# Recognition of a PemK/MazF toxin by a minibinder

An isoleucine on one strand of the target lay beneath a helix of the starting binder, touched by acidic and aromatic side chains alike. The target was a type II toxin-antitoxin system PemK/MazF family toxin from Candidatus Nitrosotenuis sp. DW1, and the binder had 63 residues.

Target sequence: MKKRVPKFEIRFEPGTIVHVSGGKFPGQEEQDHFYLIISEYSKIPANDTFICLPITSWESDDPFMIKINYNDLERGNLRKPSQVICDNIFTFLKEDVDSEKDKVTPIFYSKVTKLLKEKILKI

Starting binder: QRRFIFLSKSVLVEIVQEIKKSGKITEENAKKVVKKVAEKNGLDFTDSQIDEFANFILSLLSQ

Predicted structure:
């Protein structure tokens, strides 16, 4: 990592991509993962958690996955082809985040919320 | 408090459908529904997590 971001400087807000370390998660054995934050309440400093969606480097035709292109990122910091898995919702503790990786553009974020509403929730 | 919780698509759908069926799209009712559905599905939400999920659901419904 070129620059370590102290935990108190991590932007816990919708659209931020974070790295979560430690433990086992569904679909992985012992690997760390990147996650896209989708909860506005994550901005509240007293709130210990955030809601997020996993990011995978797998390529898939899955209708619930959205590909992240270089121009969808404010910093361009994803080194591999990546996709957001929109039908796998997680909460984590903020204290388990070890870095802020990137933030998606508002246009990309709206694609995520649109998929959640239209394809998953049918609203 | 658990270090992480996975919420399946079907649980999210259940929460939204119950809020819509009630006709009460309010913070108070959304919290009640999240709590009820979480307990039914064995999700160990704290009061803070109930508030967070209720806010998240309402934000999607209001868009």
């Amino acid at each position: 990592m070129k620059k370590r971001v102290p935990k108190f400087e991590i932007r816990f807000e919708p659209g931020t991509i974070v790295h979560v370390s430690g433990g086992k998660f569904p679909g992985q054995e012992e690997q760390d993962h990147f996650y896209l934050i989708i909860s506005e309440y994550s901005k509240i400093p007293a709130n210990d958690t955030f809601i997020c969606l996993p990011i995978t480097s797998w390529e898939s035709d899955d209708p619930f996955m959205i590909k992240i292109n270089y121009n969808d990122l404010e910093r361009g910091n994803l080194r591999k082809p990546s996709q957001v898995i929109c039908d796998n919702i997680f909460t984590f503790l903020k204290e388990d985040v070890d870095s802020e990786k990137d933030k998606v553009t508002p246009i990309f974020y709206s694609k995520v919320t649109k998929l959640l509403k239209e394809k998953i929730l049918k609203i | 408090q658990r270090r992480f919780i996975f919420l399946s698509k079907s649980v999210l759908v259940e929460i939204v459908q119950e809020i819509k069926k009630s006709g009460k799209i309010t913070e108070e009712n959304a919290k009640k529904v999240v709590k009820k559905v979480a307990e039914k599905n064995g999700l160990d939400f704290t009061d803070s997590q109930i508030d967070e999920f209720a806010n998240f659901i309402l934000s999607l419904l209001s868009q």

The binder's strand paired with the target's at I89 and T91. Its first helix reached target I120 and L121, while its third crossed that isoleucine, I51, and the polar N47 and T49. All structures here were computed, so every effect on binding is a prediction, not a measurement. Each mutant was made from the incumbent, the best design so far, and compared with it.

## Mutant 1: L12M, E52P, F56L

With L to M at position 12, E to P at 52 and F to L at 56, the binder was predicted to bind much less readily. M12 and L56 kept their predecessors' nonpolar partners. Proline, however, gave up the glutamate's hydrogen bonds to target S39, N47 and T49, and may also have strained the third helix.

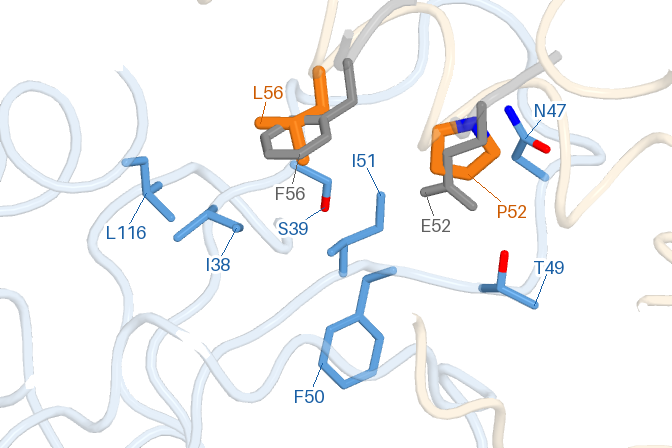
E52P and F56L near target I38, N47, T49 and I51, with old side chains gray, new ones orange and target residues blue. Each close-up shows one of several predicted models, with close polar atoms joined by dashes; the discussion ignores those that don't recur across predictions.

## Mutant 2: L7E, V16W, E27V

Changing L to E at position 7, V to W at 16 and E to V at 27 seemed, in the model, to hurt binding badly. L7 had paired its backbone with target I89 and rested against its side chain; glutamate did neither, suggesting that charge suited this nonpolar spot poorly. W16 still met target L121, and position 27 had been peripheral.

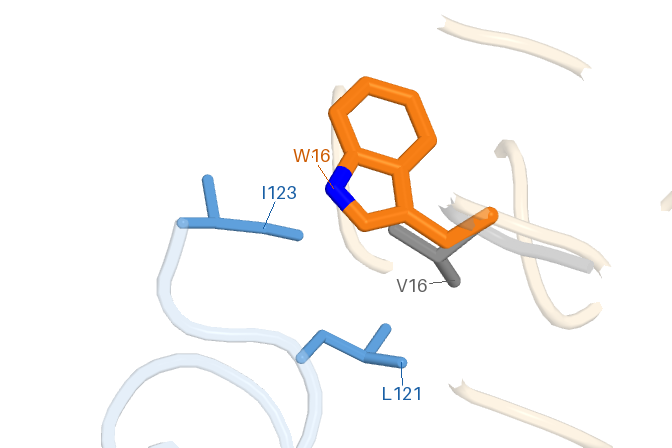
V16W beside target L121 and I123.

## Mutant 3: K9Y, E52H, L61M

Relative to the incumbent, K to Y at position 9, E to H at 52 and L to M at 61 made the predicted interaction much weaker. H52 stayed against the target but lacked the glutamate's hydrogen bonds. Y9 exchanged target I120 for F64, and M61 let go of target I123. Any of these losses could have contributed.

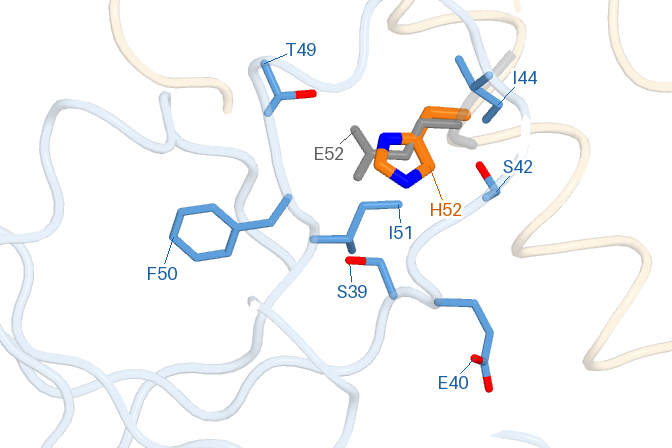
E52H among target S39, I44, F50 and I51.

## Mutant 4: I5M, F56S

Consider I to M at position 5 and F to S at 56, which sharply lowered the predicted affinity. M5 retained backbone pairing with target T91, though another hydrogen bond to that residue disappeared. Small, polar S56 only grazed target I38 and I51, probably leaving bare a nonpolar patch that phenylalanine had covered.

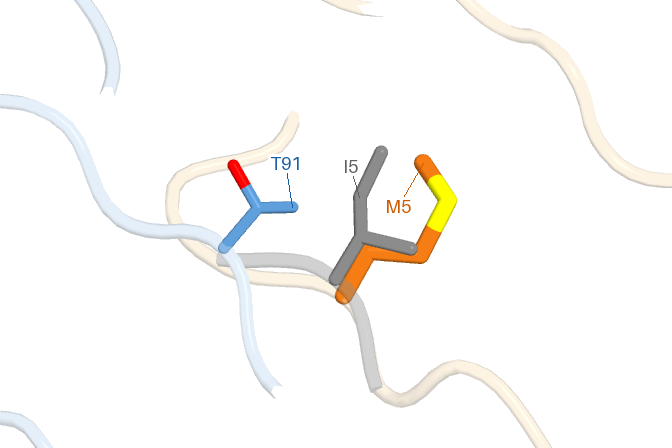
I5M beside target T91.

## Mutant 5: E52R, N55D

For predicted binding, E to R at position 52 with N to D at 55 was harmful. Arginine hydrogen-bonded to target N47 and the E40 backbone, but lost the bonds to S39 and T49 and brought positive charge near target K94. D55 lost the asparagine's contact with target Y41.

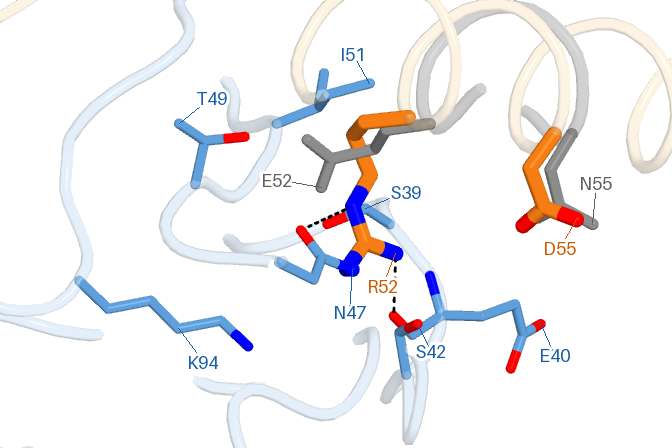
E52R and N55D near target E40, N47, T49 and K94.

## Mutant 6: R3K, E52D, F56L

Given R to K at position 3, E to D at 52 and F to L at 56, the binder was expected to bind more readily. The shorter D52 kept hydrogen bonds to target N47 and T49 and, in place of S39, engaged the F50 backbone. L56 still covered target I38 and I51. The gain came although K3 lost the salt bridges to target E95 and D96. No mutation could be credited alone, and all were carried into the new incumbent.

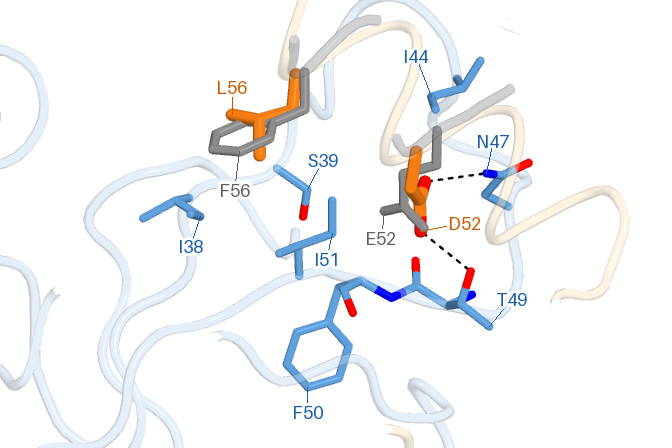
E52D and F56L against target I38, N47, T49, F50 and I51.

## Mutant 7: I5V, D52E

Exchanging I for V at position 5 and D for E at 52 appeared to hurt modelled binding severely. V5 met target T91 just as isoleucine had. Glutamate still bonded to target N47 and T49 but no longer to the F50 backbone, suggesting that the acid's length mattered as well as its charge.

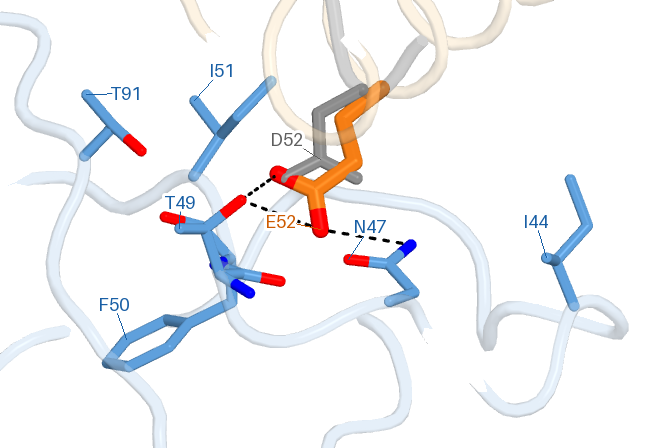
D52E beside target N47, T49, F50 and I51.

## Mutant 8: F4Y, I5Y, L12W

Against the incumbent, F to Y at position 4, I to Y at 5 and L to W at 12 weakened the computed interaction. Y4 held target F25 and F92 but lost P26 and F90, and the binder's K9 lost a salt bridge to target D87. Y5 kept target T91, while W12 added target L121 to I89. Extra bulk may have disturbed the fit.

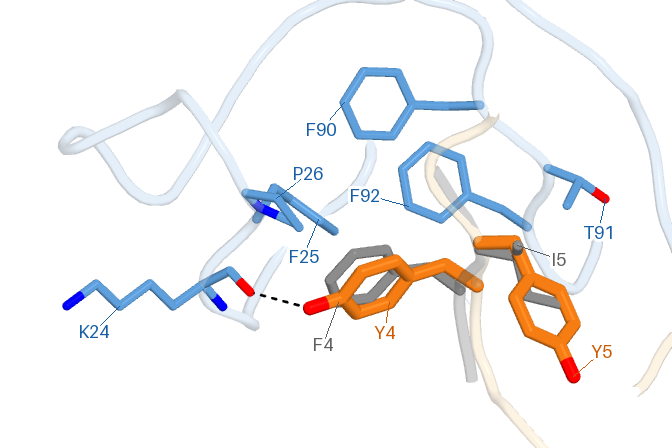
F4Y and I5Y near target F25, F90, T91 and F92.

## Mutant 9: K3R, F4G, F53M

Take K to R at position 3, F to G at 4 and F to M at 53: predicted affinity was essentially neither raised nor lowered. Glycine surrendered the packing against target F25, P26, F90 and F92. M53 kept target I51 but lost I89 and T91, and R3 formed no salt bridge. The contacts did not explain this tolerance.

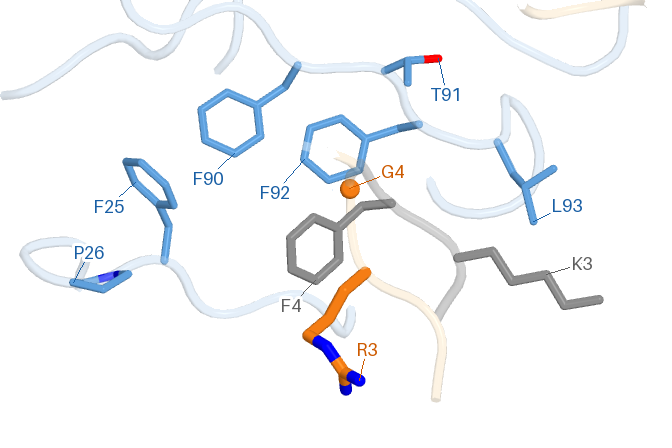
F4G and K3R near target F25, F90, F92 and L93.

## Mutant 10: K3R, F6H

For computed binding, K to R at position 3 with F to H at 6 was beneficial. Here arginine regained the salt bridges to target E95 and D96. Histidine, a flat ring with polar nitrogens, preserved the packing on target N88 and F90, reached F25 and added a hydrogen bond to N88. Either mutation may have helped, and both passed into the new incumbent.

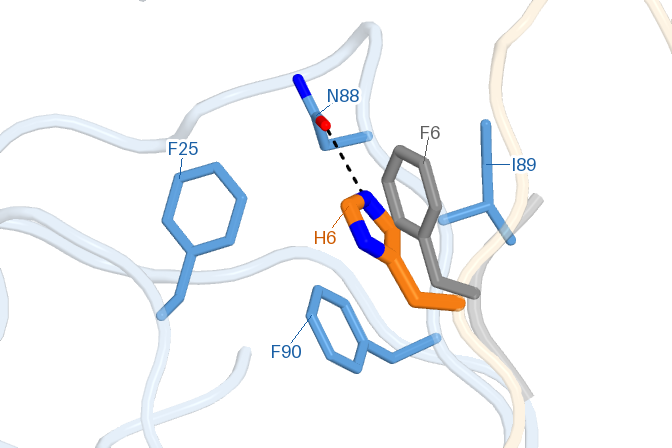
F6H among target F25, N88 and F90.

## Mutant 11: L12Q, K20E, S59L

Carrying L to Q at position 12, K to E at 20 and S to L at 59, the binder was predicted to bind far less readily. Q12 set a polar amide against target I89, and the first helix lost contact with target I120. L59 could not replace the serine's hydrogen bond to target E40. Position 20 remained marginal.

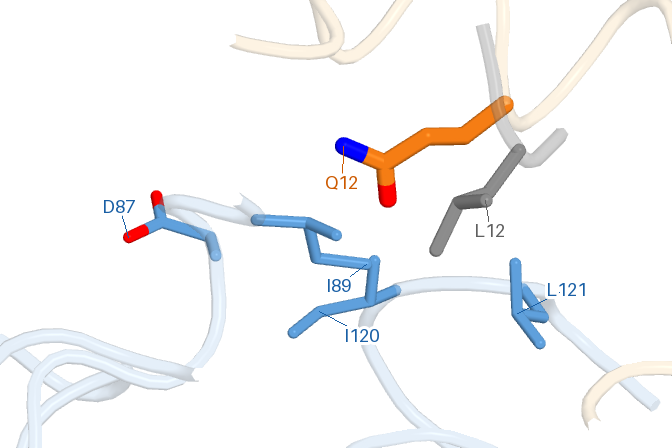
L12Q near target I89, I120 and L121.

## Mutant 12: K9A, D51E

Replacing K with A at position 9 and D with E at 51 looked roughly neutral in the prediction. Alanine kept the backbone hydrogen bond to target D87, still touched I120 and added I89, so the lysine's charge seemed dispensable. The longer E51 settled against target I44 without evident benefit.

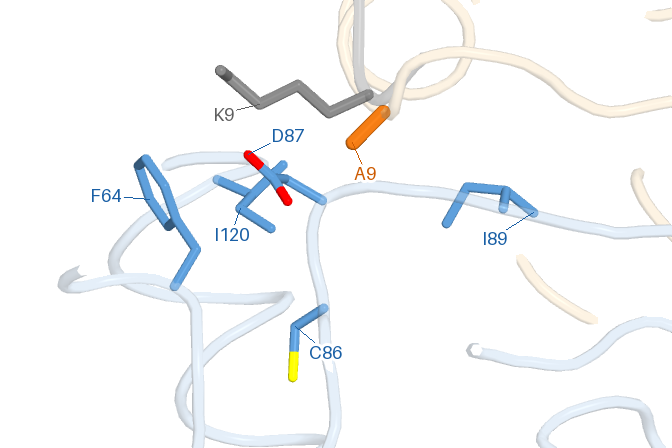
K9A near target D87, I89 and I120.

## Mutant 13: F4L, Q49R

Compared with the incumbent, F to L at position 4 and Q to R at 49 left the predicted interaction about as strong. Leucine took over the ring's contacts with target F90 and F92. R49 added hydrogen bonds to target T91, perhaps merely replacing bonds to water.

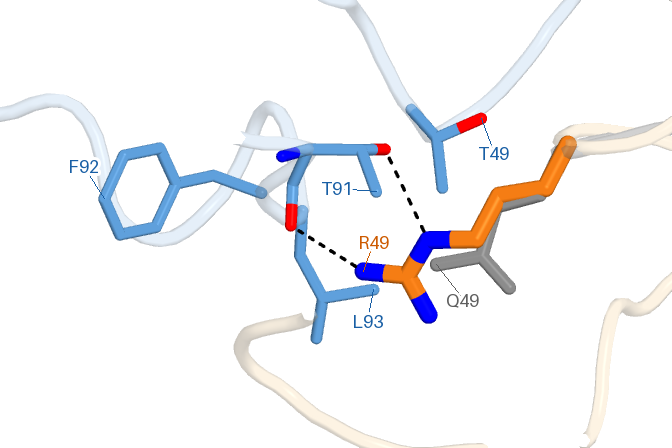
Q49R beside target T49 and T91.

## Mutant 14: L56H, I57L, S59N

Consider L to H at position 56, I to L at 57 and S to N at 59, which greatly lowered the expected affinity. H56 left target I38 and hydrogen-bonded to T49, so a polar residue again failed to cover the patch. N59 lost the bond to target E40, while position 57 still only brushed target L121.

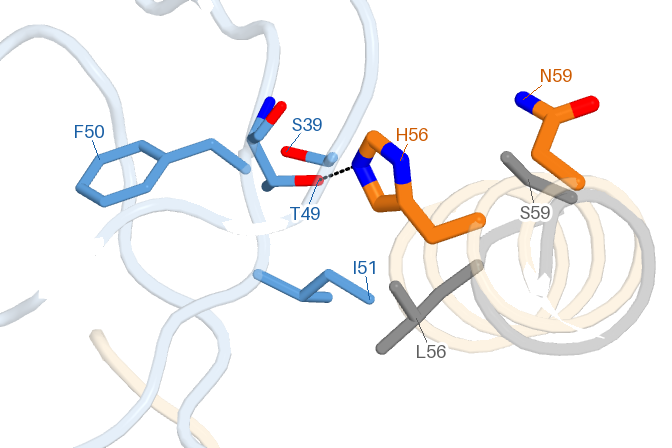
L56H and S59N with target S39, T49, F50 and I51, the old binder laid onto the new pose.

## Mutant 15: R3E, L60G

For predicted binding, R to E at position 3 with L to G at 60 was very harmful. Glutamate lost the salt bridges and placed negative charge by target D96. Glycine removed the packing against target T113 and K117 and may have loosened the helix, since the binder's neighbouring S59 also released target E40.

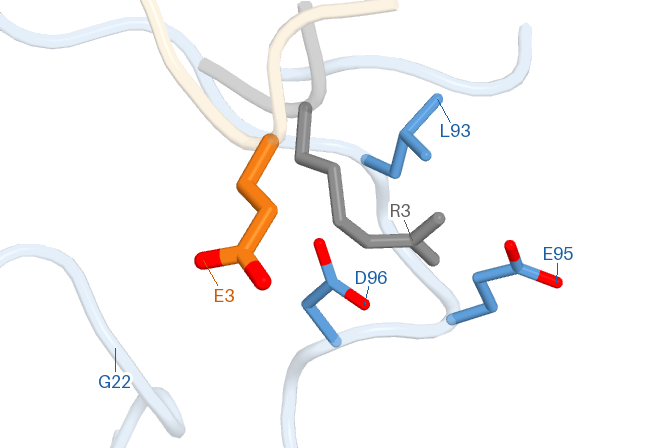
R3E near target E95 and D96.

## Mutant 16: R3F, D51A, F53K

After R to F at position 3, D to A at 51 and F to K at 53, the modelled binder bound much less readily. F3 traded the salt bridges for contact with target L93. K53 hydrogen-bonded to target T91 but abandoned I51 and I89, where a charged group probably fitted poorly. A51 lost only glancing contacts.

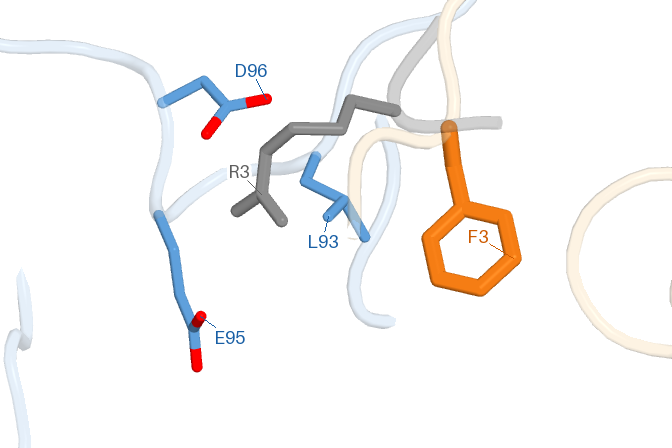
R3F near target L93, E95 and D96.

## Mutant 17: I5L, D51A, N55Q

Substituting L for I at position 5, A for D at 51 and Q for N at 55 seemed to leave computed binding much as before. L5 preserved both backbone pairing and packing with target T91. A51 stayed at the fringe, and Q55 reached target E40 and K43 to no apparent advantage.

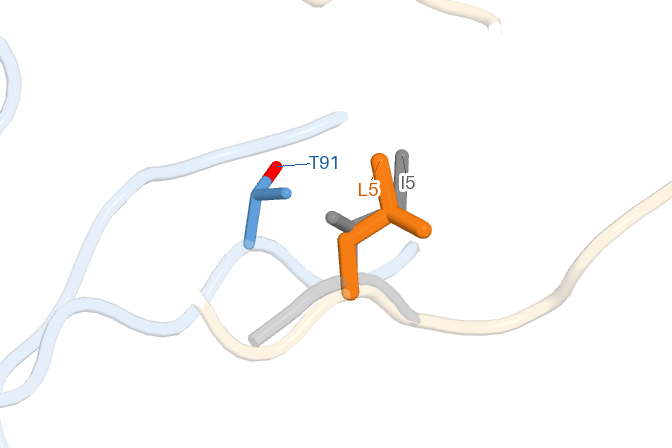
I5L beside target T91.

## Mutant 18: L12I, L61M

Relative to the incumbent, L to I at position 12 and L to M at 61 made the predicted interaction weaker. The new residues still met target I89 and I123, respectively, although the binder's L7 stopped packing against I89. Isoleucine's branching near the backbone may have suited the helix less well, but the contacts gave no clear explanation.

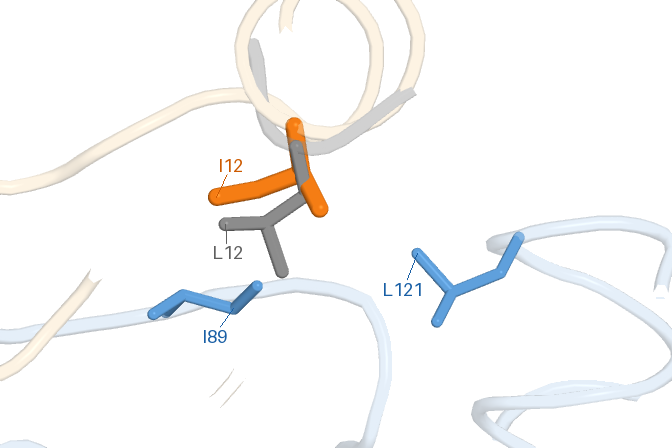
L12I near target I89 and L121.

## Mutant 19: R3M, F4N

Take R to M at position 3 and F to N at 4, a pair that lowered predicted affinity. M3 touched target L93 but could form no salt bridges, and N4 left target F90 and F92. Because glycine had been tolerated at position 4 in another background, the missing charge seemed the likelier cause.

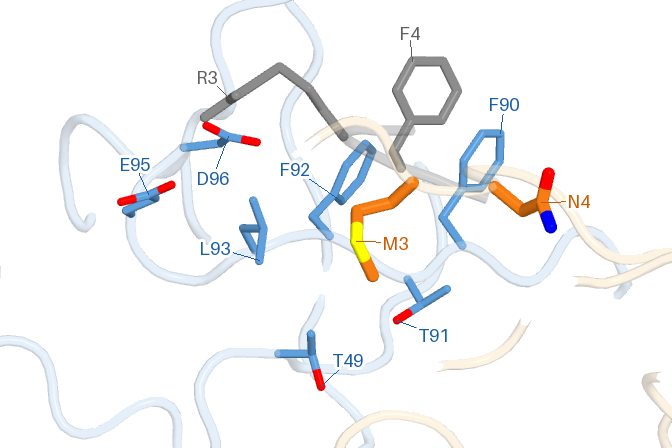
R3M and F4N near target F90, F92, L93, E95 and D96.

## The final design

Mutant 10 was the best overall, with a confidently modelled interface and far better predicted binding than the start. It differed by F6H, E52D and F56L, position 3 having returned to arginine.

Final binder: QRRFIHLSKSVLVEIVQEIKKSGKITEENAKKVVKKVAEKNGLDFTDSQIDDFANLILSLLSQ

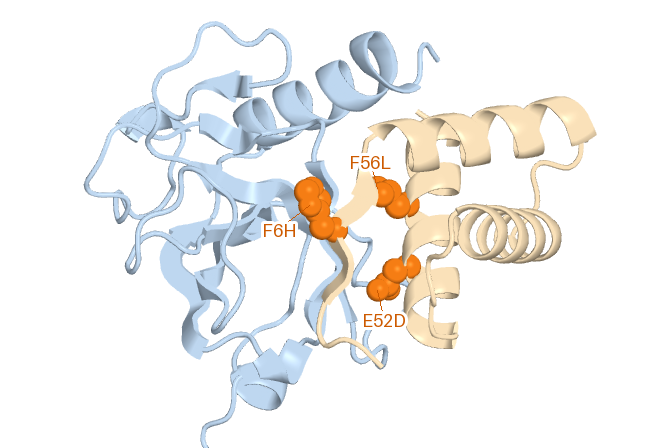
The final complex, target pale blue and binder pale orange, with side chains that differ from the start as orange spheres.

## What the target wants

The predictions favored a binder strand paired through positions 5 and 7 with target T91 and I89, with isoleucine or leucine at 5 and leucine at 7. Beside it, they favored arginine at 3 facing target E95 and D96, and histidine at 6 bonding to target N88.

On the third helix, they favored aspartate at 52 for target N47, T49 and the F50 backbone, nonpolar residues at 53 and 56 over target I51, and serine at 59 for target E40. Leucines at 12, 60 and 61 were best retained. Binder positions 4, 9, 49, 51 and 55 accepted some substitutions.

Since mutations always came in groups, these preferences remain inferences. The predictions argued against an acid at 3 or 7, a longer or non-acidic residue at 52, polar or charged groups at 12, 53 and 56, and proline or glycine in the third helix.